Antibody Fv design against a type IV Mrr restriction endonuclease domain

An isoleucine on a strand of the target, a restriction endonuclease type IV Mrr domain-containing protein, lay against both chains of the starting antibody Fv. All structures and outcomes here were computed, not measured.

Target sequence: MASKSKAKGNRFEKECVDIAEQHGFAAKRAWGSDGRSLGMSPEVDIIVDYLLNEDTSRTMKVQCKVRKSIASYLLPPDDCDITLIKQDRGEIYATIRYKDLLELIQLTFQLNK

Starting design: VH: QVQLQQSGADLVRPGASVKLSCTASGFISITDKIHWVKQRPEQGLEWIGRILLSLLSPKYAPKFQDKATLTADTSSNTAYLQLSSLTSEDTAVYYCGRFGIKDSWGQGTTLTVSS VL: DIVMTQSQKLMSTSVGDRVSITCKASQIVDDYVAWYQQKPGQSPKPLIYLASYRFTGVPDRFTGSGSGTDFTLTINNVQSDDLADYFCLQEYGLPLTFGAGTKLELK

Computed backbone of the complex, before any changes:
Amino acid sequence: MASKSKAKGNRFEKECVDIAEQHGFAAKRAWGSDGRSLGMSPEVDIIVDYLLNEDTSRTMKVQCKVRKSIASYLLPPDDCDITLIKQDRGEIYATIRYKDLLELIQLTFQLNK
Amino acid sequence: QVQLQQSGADLVRPGASVKLSCTASGFISITDKIHWVKQRPEQGLEWIGRILLSLLSPKYAPKFQDKATLTADTSSNTAYLQLSSLTSEDTAVYYCGRFGIKDSWGQGTTLTVSS
Amino acid sequence: DIVMTQSQKLMSTSVGDRVSITCKASQIVDDYVAWYQQKPGQSPKPLIYLASYRFTGVPDRFTGSGSGTDFTLTINNVQSDDLADYFCLQEYGLPLTFGAGTKLELK
């Protein structure tokens, strides 16, 4: 009876953890093996530890969503590194390829160590 | 899951030095650190320091700056805690550990400093 | 150094009770607090990270809460297996520092 949509989300979360680990970060899902939340906010799907510098470890709390399609204006086109998005009178948000974000975090550590 | 195996109990005399070991099984990532912790019954847990394995870079609590030396051998995934100029105050259980989101502790090494 | 204070050194309880163990940081540590359980002769066992996230395999009767400076580990429906020492750790900055611990025992 488990939905295909839930199984797809679980596989995507594991994929995101695997990618972070491949880039040298410690990462895990914020959900137990039985599908229960391990803690507070249900919006946090994975957690990624990184180094800001040699002295300072910090944690990135990540929501993971997978959809059949995403509006193209939300995604960076091939020639762009980032797309900036704003609702009128709202905050500015950025979309970036996940691997590019992880590489920027790695570079930040290299520069600050 | 990374498992941490520590060296066996040790009995040493005051004034000597000792080198305790902690071997990690599993993987080494750029973020891997090995932490060391001292525990005495009435003193609780004291963080000695940690070594960042990717850079072999140690950091120490100020209290242990002149007592402890942290090193590692990445070829054997082994971290070392060297304690110098031993006194009875160094009698304790010493743990190695990973902290953060993939937390694990070694089984502990009992060090006894006695004449 | 960041001081982690556990004001209760000893707490007496009964099986089935709800117990709250507190930890106060001397400065803001956001949510970079972990909780550990330790039984005599054993290594510390991790319970909670980031103030409120359970490690895999930790029963859901253990909950962590708080942010900033004030943190709580709550044990609902205490079991006899839960009788142990409990301590917090701040991971916000070096040197890492532990609370002095709270011993949980049966009445």

H: and L: mark the binder's heavy and light chains, and unprefixed residues belong to the target. Numbering is sequential along each chain.

The first candidate introduced H:L55->E/L:Y53->F, and predicted binding improved. The CDR-H2 glutamate formed a salt bridge with K113, although it sat near the like-charged E54. In CDR-L2, phenylalanine kept the tyrosine's packing against A30, V44 and I47 and added L38, G39 and K61. Losing the hydroxyl may have suited this largely nonpolar patch, but either mutation could have been responsible. Both were carried forward.

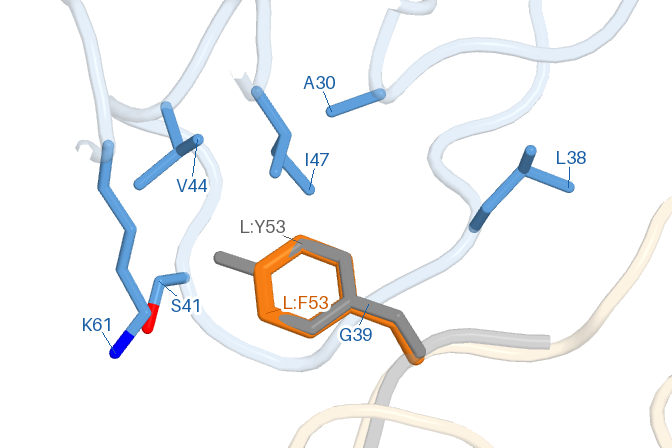
L:Y53->F, with the old side chain gray, the new one orange, and target residues including A30, L38, V44 and I47 blue. Here and below, any dashes link polar atoms that lie close in one sampled model; a bond that most other predictions lack is treated as absent in the text.

Relative to the best design so far, H:K33->L/H:P58->A/L:S52->I/L:F53->M strengthened the modelled association. L:I52 lay against M40, as the serine had, while L:M53 kept L38 and I47 and shifted toward K28 and M40. Nonpolar side chains plausibly suited that methionine. H:L33 lost the lysine's hydrogen bond to S57, and H:A58, like the proline, made no lasting contact. All four were kept, their separate effects unknown.

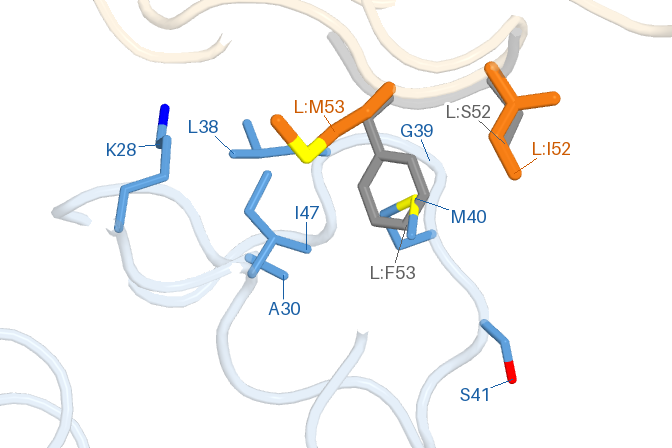
L:F53->M/L:S52->I beside K28, L38, M40 and I47.

The predicted binding verdict on H:I30->D/H:G100->S was steady. The CDR-H1 aspartate rested more closely against G24, and the CDR-H3 serine gained a hydrogen bond to D49. Hydrogen bonds from H:S29 to G24 and from L:Y49 to D49 disappeared, perhaps cancelling the gains. Neither mutation was adopted.

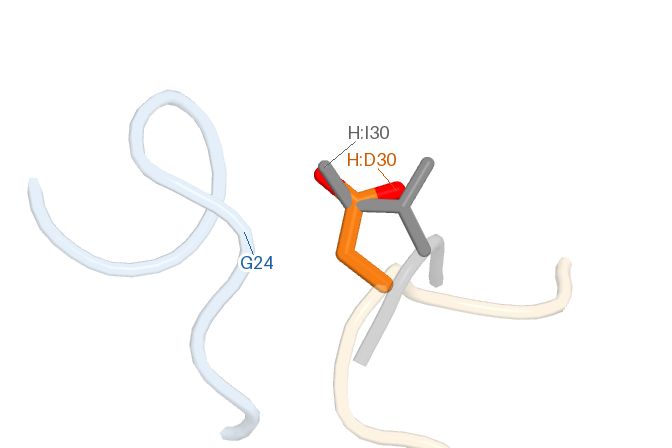
H:I30->D beside G24.

The H:L33->N/L:Y32->D/L:Y49->F candidate was expected to bind far less tightly than the best design so far. In CDR-L1, L:Y32 had lain against R58 and hydrogen-bonded to the T59 backbone, while aspartate, probably too short, did neither. L:F49 still met I47 but had no hydroxyl for D49 and T59, and H:N33 made no stable contact. The set was discarded.

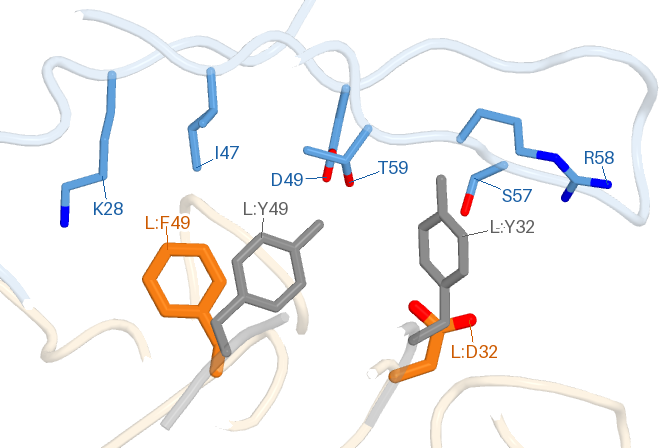
L:Y49->F/L:Y32->D with I47, D49, R58 and T59.

The thing to know about H:I30->D/L:Y49->T/L:E91->Q was that it strengthened the predicted interaction. The contacts did not explain this: framework residue L:T49 gave up the tyrosine's hold on I47, D49 and T59, while the other positions only grazed the target before and after. Removing the charge of L:E91 might have eased its burial, but that was not tested alone. This became the best design so far.

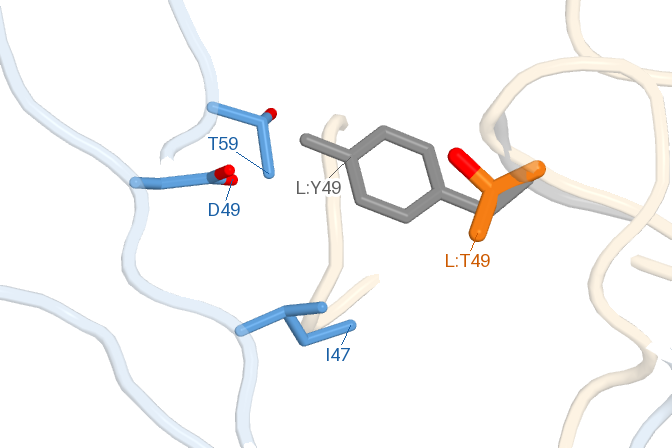
L:Y49->T near I47, D49 and T59.

Introducing L:R54->K/L:Y92->N brought a decline in predicted binding. The CDR-L2 lysine kept the backbone pairing with L38 but lost the arginine's packing there and its hydrogen bond to the S37 backbone, suggesting that charge alone was no substitute. In CDR-L3, asparagine kept the backbone bond to R58 and traded ring packing for another hydrogen bond. Both were dropped.

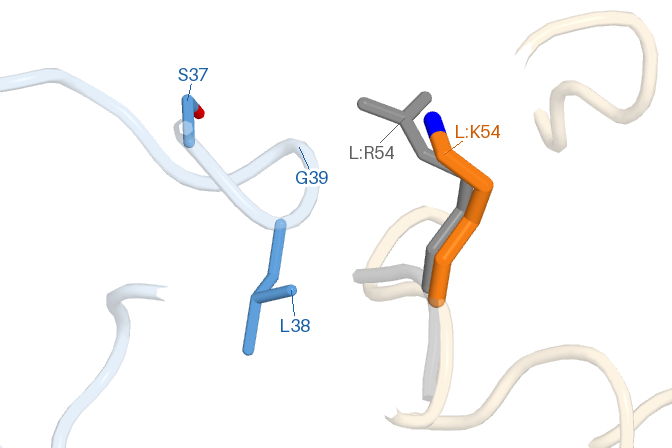
L:R54->K beside S37, L38 and G39.

Against the best design so far, H:S29->D/L:L50->M/L:Y92->E greatly weakened the computed association and was set aside. H:S29 had hydrogen-bonded to the G24 backbone, L:L50 had covered I47 and T59, and L:Y92 had leaned on R58. The candidate could not be placed reliably on the target, so no new contacts could explain the loss.

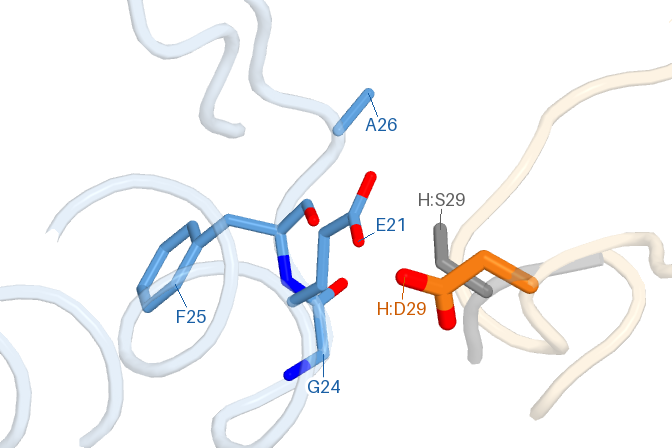
H:S29->D laid onto the earlier design's pose, near E21, G24, F25 and A26.

For L:L50->P/L:I52->P/L:R54->Y, the verdict on predicted binding was much worse. L:P50 lost I47 and T59, L:P52 moved from M40 to L38, and L:Y54 lay along R36, S37 and L38 without the arginine's hydrogen bonds. Proline restricts the backbone and may have distorted CDR-L2. New framework hydrogen bonds to R36 evidently did not compensate, and nothing was retained.

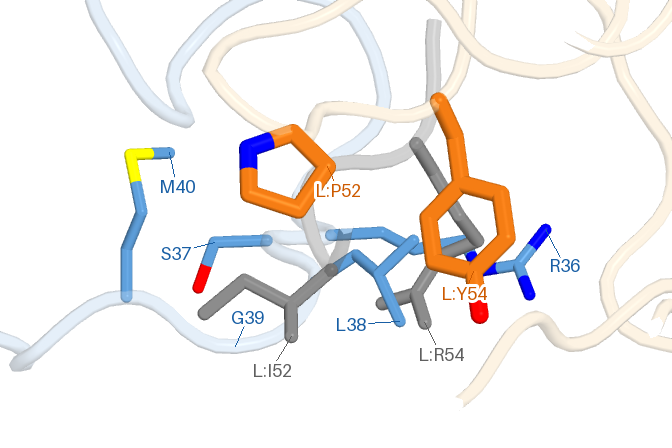
L:R54->Y/L:I52->P with R36, S37, L38 and M40.

The L:Y32->E/L:I52->S candidate was predicted to bind much less tightly than the best design so far and was rejected. Glutamate only brushed R58 and T59, despite a charge complementary to the arginine, and serine scarcely reached M40. Lost packing at either position, or the missing hydrogen bond to T59, could have been the cause.

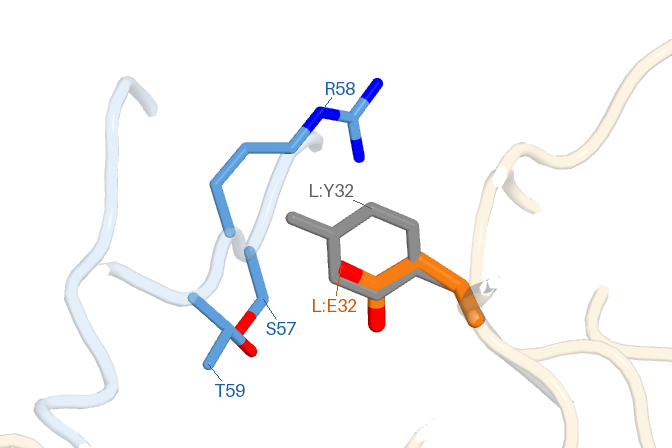
L:Y32->E beside S57, R58 and T59.

The point about H:S29->Y/H:E55->S was that it left the modelled interaction roughly unchanged. Tyrosine exchanged the serine's bond to G24 for one to E21 and spread across G24, F25 and A26, while H:S55 lost the K113 salt bridge. Either these changes balanced or neither mattered much. The best design so far stood.

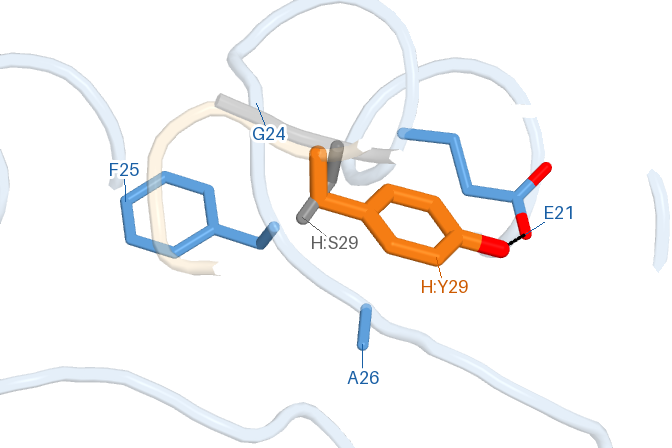
H:S29->Y with E21, G24, F25 and A26.

Introducing H:L56->G/L:Y32->E/L:M53->F/L:Q91->T gave a steep decline in computed binding. L:E32 again lost the tyrosine's contacts with R58 and T59, and L:Y92 also let go of R58, so release of this strand was a likely cause. L:F53 kept the methionine's partners and added A30, while H:G56 and L:T91 had no persistent contact. None was carried forward.

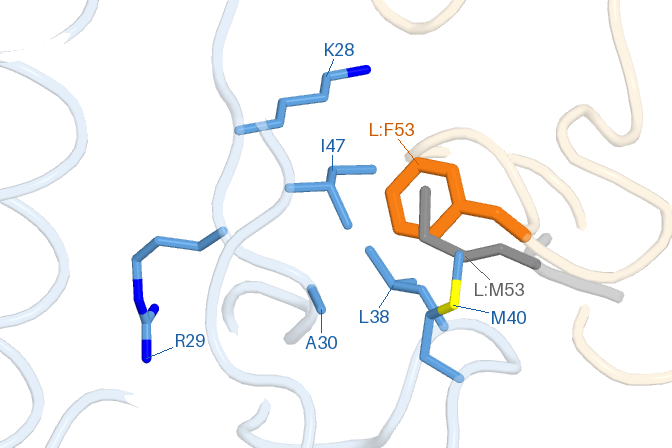
L:M53->F among K28, A30, L38, M40 and I47.

Relative to the best design so far, H:F27->R/L:F55->Y did not appreciably alter the predicted association and was not kept. H:R27 just reached E21 and Q22, where phenylalanine had made no lasting contact, and L:Y55 lost a glancing contact with K28. Both positions appeared peripheral.

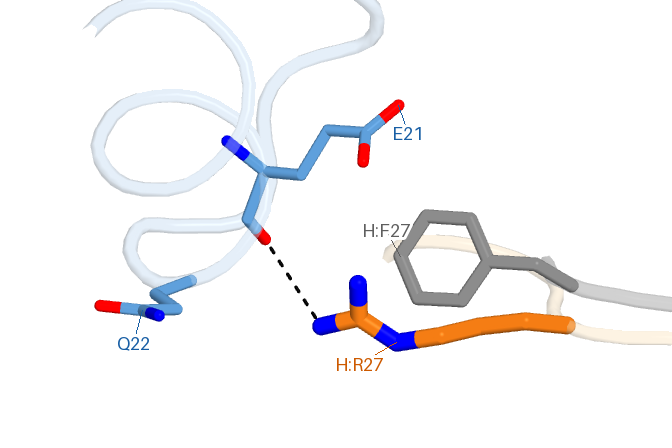
H:F27->R near E21 and Q22.

With H:T31->V/H:I101->V/H:K102->N in the binder, the computed binding verdict was steady. In CDR-H3, the smaller H:V101 kept its backbone bond to D49 but lost K28 and V48, and H:N102 gave up the E21 salt bridge and the bond to A27. New packing of H:V31 against F25, A26 and L51 may have offset this. The mutations were not adopted.

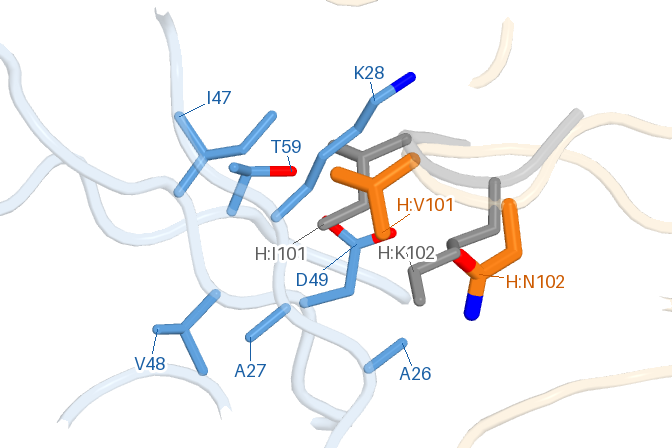
H:I101->V/H:K102->N with A26, A27, K28, I47 and D49.

The H:L52->F/H:E55->F/H:S57->R/L:L50->F candidate was expected to bind far more weakly than the best design so far. H:F52 kept the leucine's partners, and H:F55 swapped the K113 salt bridge for contact with F109. H:R57 formed a salt bridge with E54 but approached the like-charged K113, and L:F50 lost I47. The larger side chains may have fitted poorly, and all were discarded.

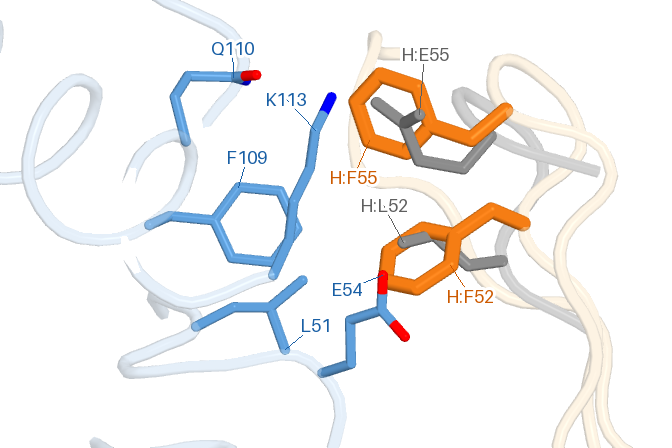
H:L52->F/H:E55->F beside L51, E54, F109 and K113.

The thing to know about H:F27->H/H:I101->F/L:Y32->S/L:M53->H was that it sharply weakened the predicted interaction. No trustworthy arrangement of the complex emerged, leaving the new contacts unknown. Removing the L:Y32 ring or disturbing the packing of H:I101 and L:M53 around I47 could have contributed. The candidate was rejected.

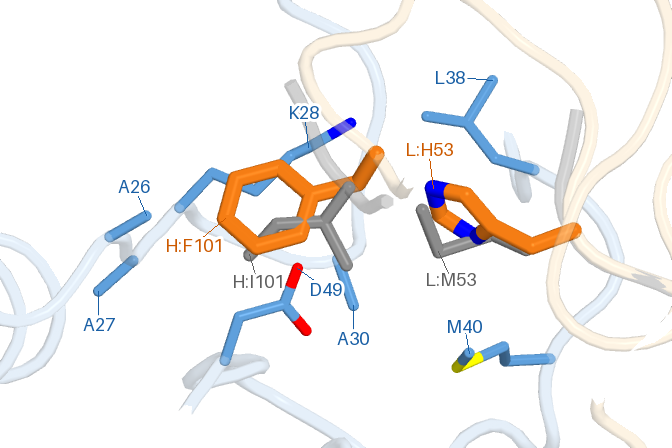
H:I101->F/L:M53->H with A26, K28, L38, M40 and D49.

The best design overall was the fifth candidate, predicted to bind far better than the start. It carried H:I30->D/H:K33->L/H:L55->E/H:P58->A and L:Y49->T/L:S52->I/L:Y53->M/L:E91->Q.

Final design: VH: QVQLQQSGADLVRPGASVKLSCTASGFISDTDLIHWVKQRPEQGLEWIGRILLSELSAKYAPKFQDKATLTADTSSNTAYLQLSSLTSEDTAVYYCGRFGIKDSWGQGTTLTVSS VL: DIVMTQSQKLMSTSVGDRVSITCKASQIVDDYVAWYQQKPGQSPKPLITLAIMRFTGVPDRFTGSGSGTDFTLTINNVQSDDLADYFCLQQYGLPLTFGAGTKLELK

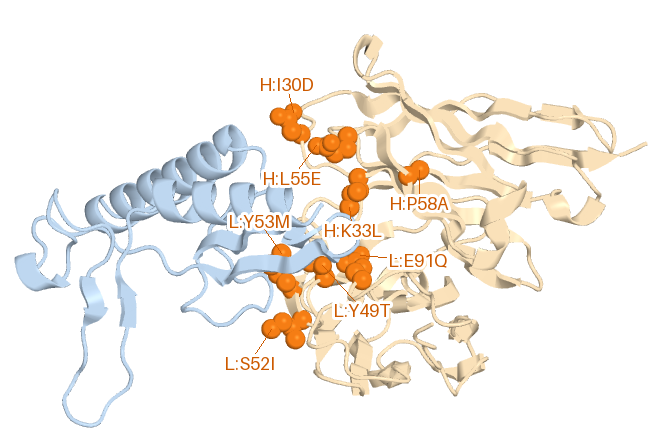
The whole final complex, with the target pale blue, the binder pale orange and side chains that differ from the start as orange spheres.

Because mutations always came in groups, preferences at single positions remained inferences. The predictions favored aliphatic side chains around I47, L38 and M40, supplied by H:I101, L:L50, L:I52 and L:M53, with H:V101 tolerated in one combination. They also favored the aromatic rings of L:Y32 and L:Y92 against R58, and the hydrogen bonds of L:R54 to S37 and L38. Around these, H:L52 met L51 and F109, while salt bridges joined H:K59 to D55, L:D31 to K61 and L:D60 to R36, though these pairs were never varied. The bridges to K113 and E21 could each be lost without clear cost when packing was gained elsewhere.

The predictions disfavored every combination that replaced L:Y32 or L:Y92 with an acidic or small polar residue, or that changed L:L50 or L:R54. They also argued against prolines in CDR-L2 and a cluster of bulky residues in CDR-H2.